User: The target is a DUF413 domain-containing protein from Pseudoalteromonas.

Target sequence: MKESEHIIQARRKEYLAGKDIEGFTPEEYKLINSKGYWLKALASGDLEPQTEAQANFIEVCNGNREPESEYEKAWVKYQSLNIAFLMSKKIAQGNFEIIQMLSQELPDLVFDKLINYLRKEEDECSDSISRLKMQKMIIKIRDIQNKGKSQTRFNITNWGGLHDFGL

Starting binder: METREEKLLRIELKLGKIFRELFNKAAGNPEKRKILVKLKRILLRDSKDDGDDDVYRAYRERFRRFR

In silico complex, binder last:
Amino acid sequence: MKESEHIIQARRKEYLAGKDIEGFTPEEYKLINSKGYWLKALASGDLEPQTEAQANFIEVCNGNREPESEYEKAWVKYQSLNIAFLMSKKIAQGNFEIIQMLSQELPDLVFDKLINYLRKEEDECSDSISRLKMQKMIIKIRDIQNKGKSQTRFNITNWGGLHDFGL
Amino acid sequence: METREEKLLRIELKLGKIFRELFNKAAGNPEKRKILVKLKRILLRDSKDDGDDDVYRAYRERFRRFR
Repeated sequence: MKESEHIIQARRKEYLAGKDIEGFTPEEYKLINSKGYWLKALASGDLEPQTEAQANFIEVCNGNREPESEYEKAWVKYQSLNIAFLMSKKIAQGNFEIIQMLSQELPDLVFDKLINYLRKEEDECSDSISRLKMQKMIIKIRDIQNKGKSQTRFNITNWGGLHDFGL
Repeated sequence: METREEKLLRIELKLGKIFRELFNKAAGNPEKRKILVKLKRILLRDSKDDGDDDVYRAYRERFRRFR
């Protein structure tokens, strides 16, 4: 008798290797931590769906279906977190391509939070190389913010509700 | 004393938290969620061997090593 690849991935635990995620309930964290390897394999296409529920999960991951189950909701919430950190990693590496593409759609409050935080770190930094890096990031982010106000909007179906983020 | 690498990782984590509020709200809307999927694909396109496509999980592992 052979175990399916689904069972093998579902047995892998401790996807996050920690205790919690800020803003997640204990139940949401437990779902991601205990099921994360399996859910990732389904979402990535490494596993073919064997049930309607698994196929629905994949459609949720692709944005074609509303999340309904608790693990679908938790996974979508976790993916939005992952996208945020991916963007942060790109910015820290000096890659501003995507923030330039979204410049008219991002609220000024988001830009202000980024700049204010980086200025705080610049002020506390004793290392000249790190200070210069933060200065360059601030200048670039401010430039993107200013140019976004005067340029044609990035039209990925009119990002449409960014100003609704009322930060 | 915090190393330069540790400081940059802490800054990356904080920046990620700022974007988190934005994208978590967007994920609650089906049209915006589809845009987030496209955004992820764009963000990953130029960083092929840069690491795990689960960037948050990779950050947790690195921060654990520093702490």

Advisor: All structures and outcomes discussed here are computed predictions, not laboratory measurements.

User: What does Phe19Asp do to the binder?

Advisor: The predicted effect is strongly negative, so the starting design remains the incumbent. Phe19, in helix 1, rests against the target's Ala84, Met87, Ile91 and Leu114. With aspartate, no reliable binding pose emerges, probably because a small charged group suits this hydrophobic patch poorly.

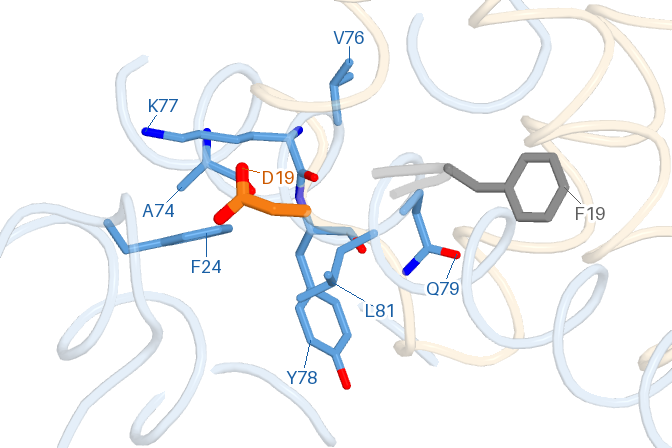
Phe19Asp laid onto the earlier pose, with the old side chain gray, the new one orange, and target residues including Val76, Tyr78 and Leu81 blue. These views use one predicted model apiece and draw its polar contacts as dashes; the discussion ignores those that don't recur across predictions.

User: What about Ile35Lys?

Advisor: Predicted affinity increases, and this mutant becomes the incumbent. In helix 2, isoleucine lay against the target's Ile156 and Trp159, whereas lysine only grazes Trp159, Asp164 and Gly166. Binder Leu22 also gains contact with target Pro107, but these changes don't clearly explain the gain.

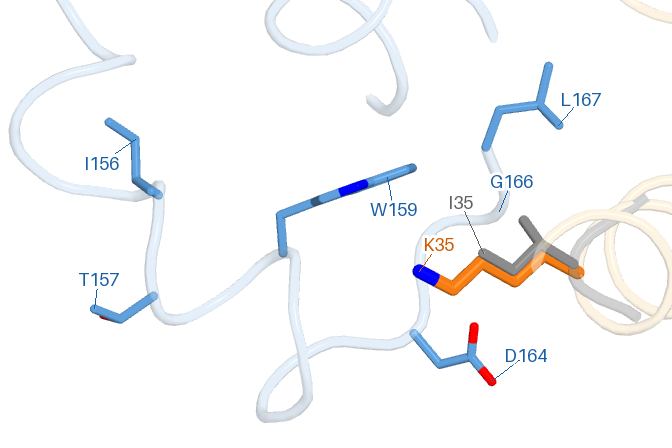
Ile35Lys with target Ile156, Trp159, Asp164 and Gly166.

User: How does Leu43Tyr fare?

Advisor: It decreases predicted affinity and is dropped. Leu43, in helix 2, contacts the target's Leu86, Met87, Lys90 and Ile98. Tyrosine keeps only Lys90 and Ile98, and the binder shifts, suggesting that the ring is too bulky here.

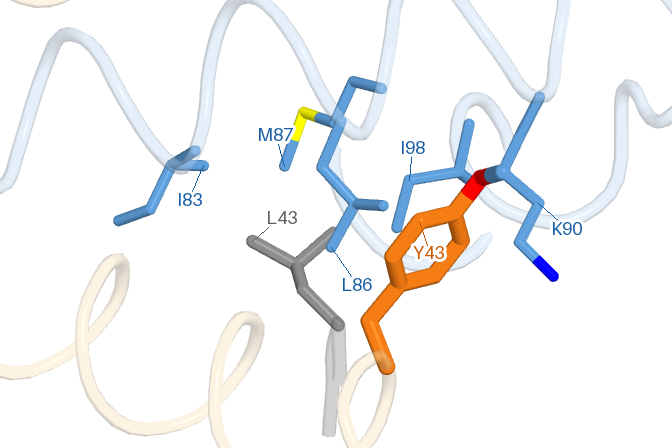
Leu43Tyr with target Leu86, Met87, Lys90 and Ile98.

User: And Arg60Ile?

Advisor: Predicted affinity is essentially unchanged, so the incumbent stays. From helix 3, arginine hydrogen-bonds to the backbone of the target's Ala17 and Asp20. Isoleucine cannot do this and just brushes Ala17, so those bonds appear dispensable.

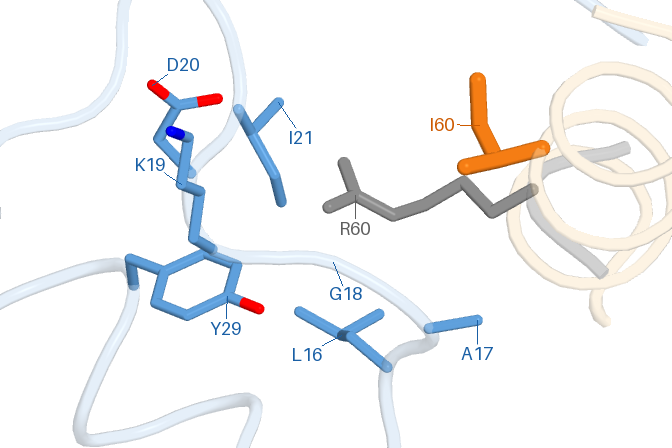
Arg60Ile with target Leu16, Ala17 and Asp20.

User: What happens with Asp46Phe?

Advisor: The predicted effect is negative, and the edit is discarded. Asp46, in the loop after helix 2, sits near the target's like-charged Glu97. Phenylalanine removes that pairing and lies against Glu97 and Met101, which looks helpful, though binder Leu22 loses target Pro107. The local contacts don't account for the decline.

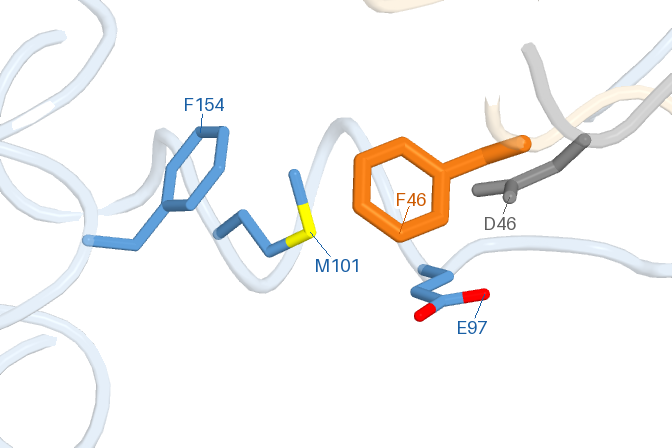
Asp46Phe, with the old binder laid onto the new pose, beside target Glu97, Met101 and Phe154.

User: What comes of Glu12Lys + Ile42Val?

Advisor: Predicted affinity decreases sharply, and neither edit is kept. Glu12, in helix 1, has a backbone hydrogen bond with target Ser88 and touches Ala92, while Ile42, in helix 2, skims the target's Ile98 and Met101. The mutant has no dependable pose. A lysine near target Lys89 might be repelled, but the two edits cannot be judged separately.

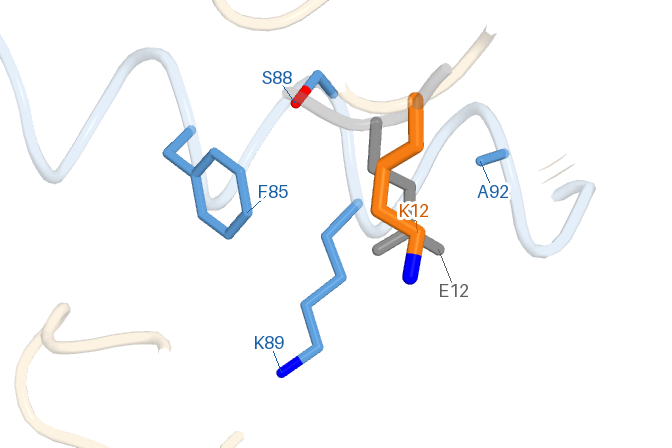
Glu12Lys with target Phe85, Ser88, Lys89 and Ala92.

User: How about Leu13Tyr?

Advisor: The predicted effect is neutral, leaving the incumbent in place. Both side chains reach from helix 1 to the target's Phe85, so the ring seems to do the same job as leucine.

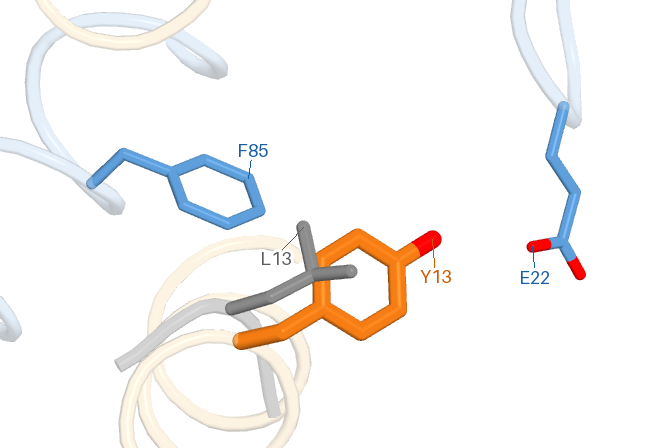
Leu13Tyr with target Glu22 and Phe85.

User: What does Glu21Phe + Arg33Gln do?

Advisor: This pair has a large negative predicted effect and is set aside. Position 21, in helix 1, hardly reaches target Lys113 with either residue. In helix 2, Arg33 forms a salt bridge with the target's Glu66, hydrogen-bonds to the Arg65 backbone, and contacts Pro67 and Val76. Shorter, neutral glutamine keeps only Val76. That loss is a plausible cause, though the phenylalanine may contribute.

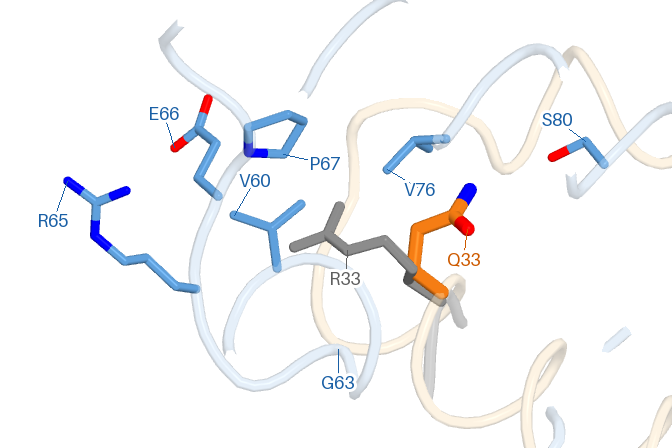
Arg33Gln with target Arg65, Glu66, Pro67 and Val76.

User: And Leu43Lys?

Advisor: Predicted affinity decreases steeply, so the incumbent holds. Lysine forms a salt bridge with the target's Glu97 and touches Met101, but gives up leucine's contacts with Leu86, Met87, Lys90 and Ile98 as the pose moves. A long, charged side chain seems to fit this largely nonpolar spot badly.

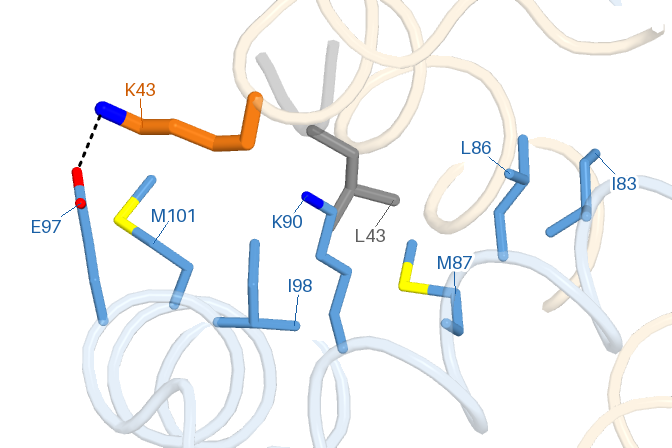
Leu43Lys with target Leu86, Met87, Glu97 and Met101.

User: What is the result of Phe23Tyr + Lys38Gln?

Advisor: The predicted effect is heavily negative, and both edits are dropped. Phe23, in helix 1, nestles among the target's Ser80, Ile83, Ala84, Met87 and Leu167, while Lys38, in helix 2, has no stable partner. The mutant yields no trustworthy pose. Burying tyrosine's hydroxyl may be costly, but neither edit is tested alone.

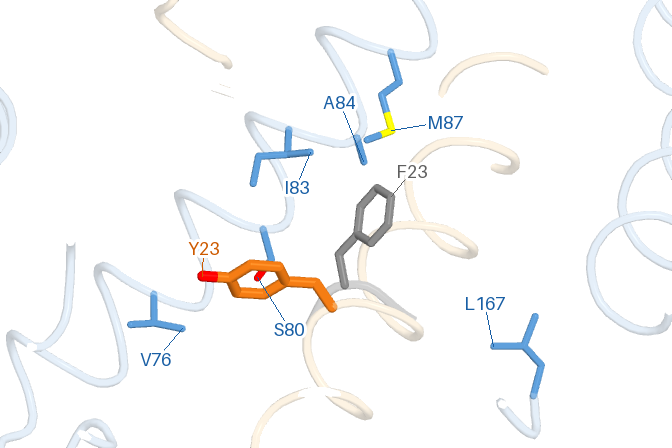
Phe23Tyr with target Ser80, Ile83, Ala84 and Met87.

User: What about Val55Ala?

Advisor: Here the predicted effect is positive, giving a new incumbent. Like valine, alanine in helix 3 makes a backbone hydrogen bond with the target's Asn82 and contacts Phe85 and Leu86. Binder Leu15 and Gly16 now make backbone hydrogen bonds with target Ser88, replacing the one from binder Glu12. Alanine's smaller size and preference for helices may help the binder settle.

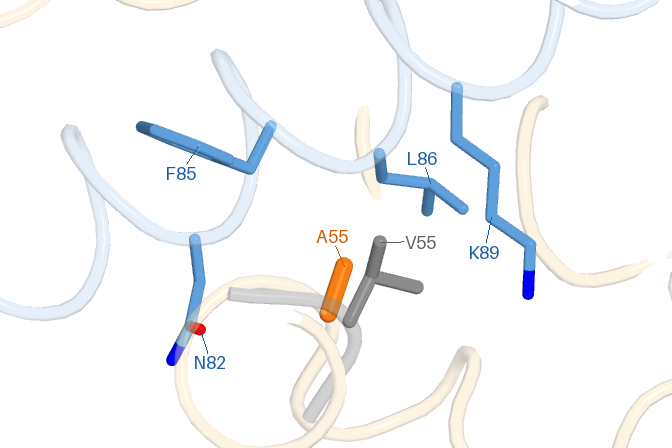
Val55Ala with target Asn82, Phe85 and Leu86.

User: How does Leu43Ala fare?

Advisor: Predicted affinity increases, and the edit joins the incumbent. Alanine keeps target Leu86, lets go of Met87 and Ile98, and makes a backbone hydrogen bond with Lys90. The pose shifts, bringing binder Ile11 onto the target's Ile129 and Ser130 and pairing binder Lys14 with target Glu121. Tyrosine and lysine also moved the pose, so the advantage may be that alanine needs little room and adds no polar group.

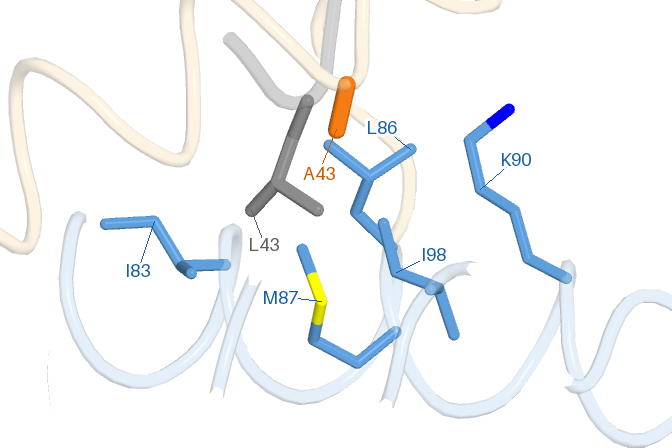
Leu43Ala with target Leu86, Met87, Lys90 and Ile98.

User: And Phe19Ala?

Advisor: There is a large decrease in predicted affinity, so Phe19 stays. Its ring fills the space among the target's Ala84, Met87, Ile91, Leu114 and Met137, whereas alanine only skims Ala84 and Ser88. Together with the aspartate result, this suggests that the site needs hydrophobic bulk.

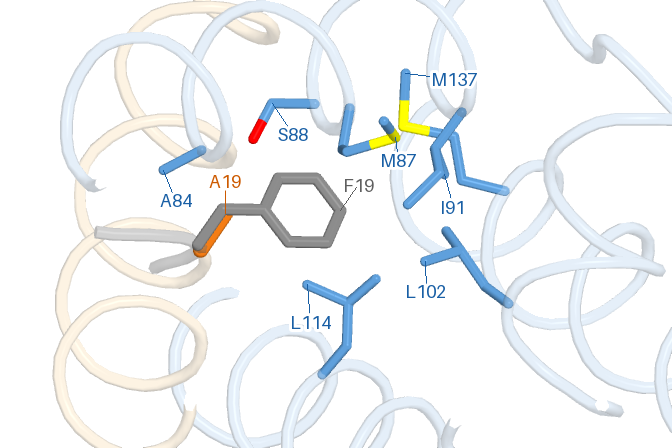
Phe19Ala with target Ala84, Met87, Ile91, Leu114 and Met137.

User: What happens with Asn29Ser + Val37Arg?

Advisor: The pair has a positive predicted effect and is carried into the incumbent. Position 29, in the loop after helix 1, has no lasting target contact before or after. In helix 2, Val37 leaned on target Asn62, while arginine lightly touches Cys61, Asn62, Gly63 and Ile83. Elsewhere, binder Arg20 gains a salt bridge with target Glu22, and binder Phe19 reaches target Leu102. The benefit may be indirect and cannot be assigned to either edit.

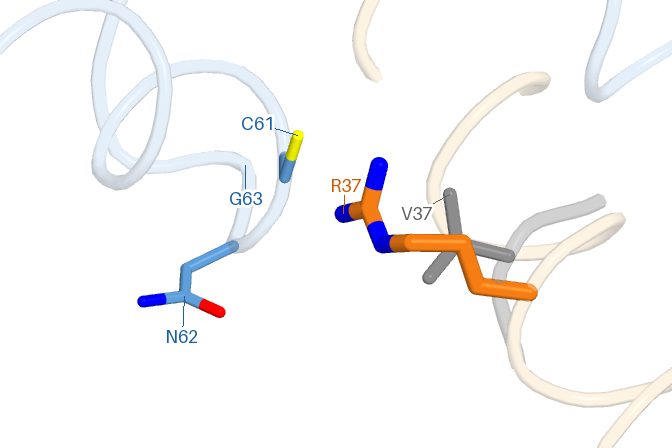
Val37Arg with target Cys61, Asn62 and Gly63.

User: What does Glu21Lys do?

Advisor: Predicted affinity holds about level, and the incumbent is retained. Glutamate scarcely reaches the target's Tyr117, while lysine lies against it. Charge seems to matter little at this helix 1 position.

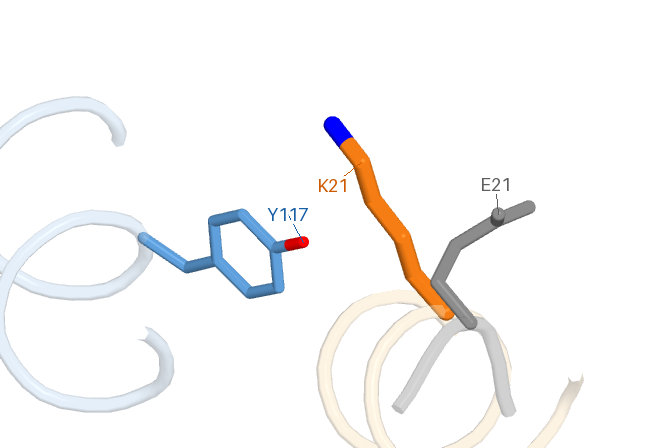
Glu21Lys with target Tyr117.

User: How about Lys35His?

Advisor: Its predicted effect is negative, so lysine stays. In the incumbent, Lys35 now runs along the target's Glu105 and Leu106. Histidine touches and hydrogen-bonds to Glu105 but loses Leu106. Lysine's reach and positive charge may suit this acidic neighborhood better than either histidine or the original isoleucine.

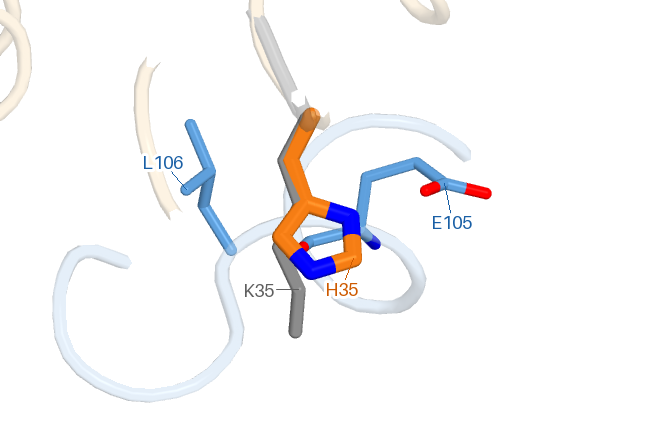
Lys35His with target Glu105 and Leu106.

User: And Ile11Leu?

Advisor: Predicted affinity shows no real change, and the edit is not adopted. Ile11, in helix 1, contacts the target's Ala92, Ile129, Ser130 and Lys133. Leucine keeps all but Ile129, so either hydrophobic shape appears adequate.

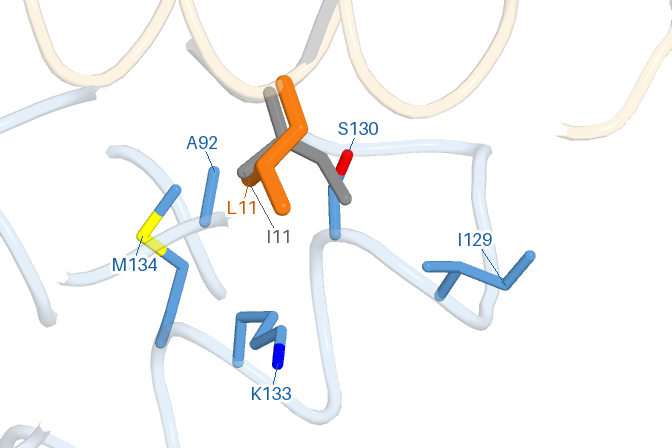
Ile11Leu with target Ala92, Ile129, Ser130 and Lys133.

User: Which design is best overall?

Advisor: It is the incumbent carrying Asn29Ser + Ile35Lys + Val37Arg + Leu43Ala + Val55Ala. Its predicted affinity increases greatly over the start, and its interface is modelled with confidence.

Final binder: METREEKLLRIELKLGKIFRELFNKAAGSPEKRKKLRKLKRIALRDSKDDGDDDAYRAYRERFRRFR

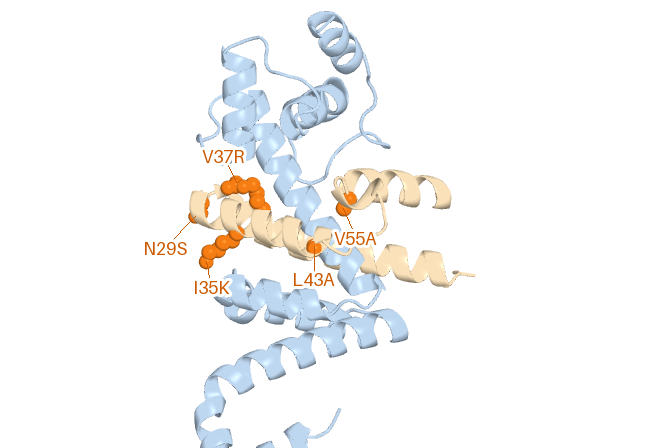
The final complex, with the target pale blue, the binder pale orange, and side chains that differ from the start as orange spheres.

User: What does this target want from a binder?

Advisor: The predictions favor large hydrophobic side chains on helix 1, against the target's Ala84, Met87, Ile91, Leu102 and Leu114. The clearest case is binder Phe19, where small replacements do badly whether charged or not. Binder Phe23 shares this surface, though its only edit came in a pair. In helix 3, binder Tyr56 contacts the target's Tyr78, Leu81 and Phe85, but is untested.

Around that core, the model favors alanine at binder positions 43 and 55, beside target Leu86, and lysine at 35, near target Glu105. Binder Arg33 seems worth keeping opposite target Glu66, although that evidence also comes from a pair, as does the support for binder Ser29 and Arg37. Binder positions 11, 13, 21 and 60 each tolerate the single edit tried.

The predictions argue against shrinking binder Phe19, placing tyrosine or lysine at 43, or putting phenylalanine at 46. They also caution against trading hydrophobic packing for a new polar contact, since the salt bridge from Lys43 and the hydrogen bond from His35 both come with lower predicted affinity.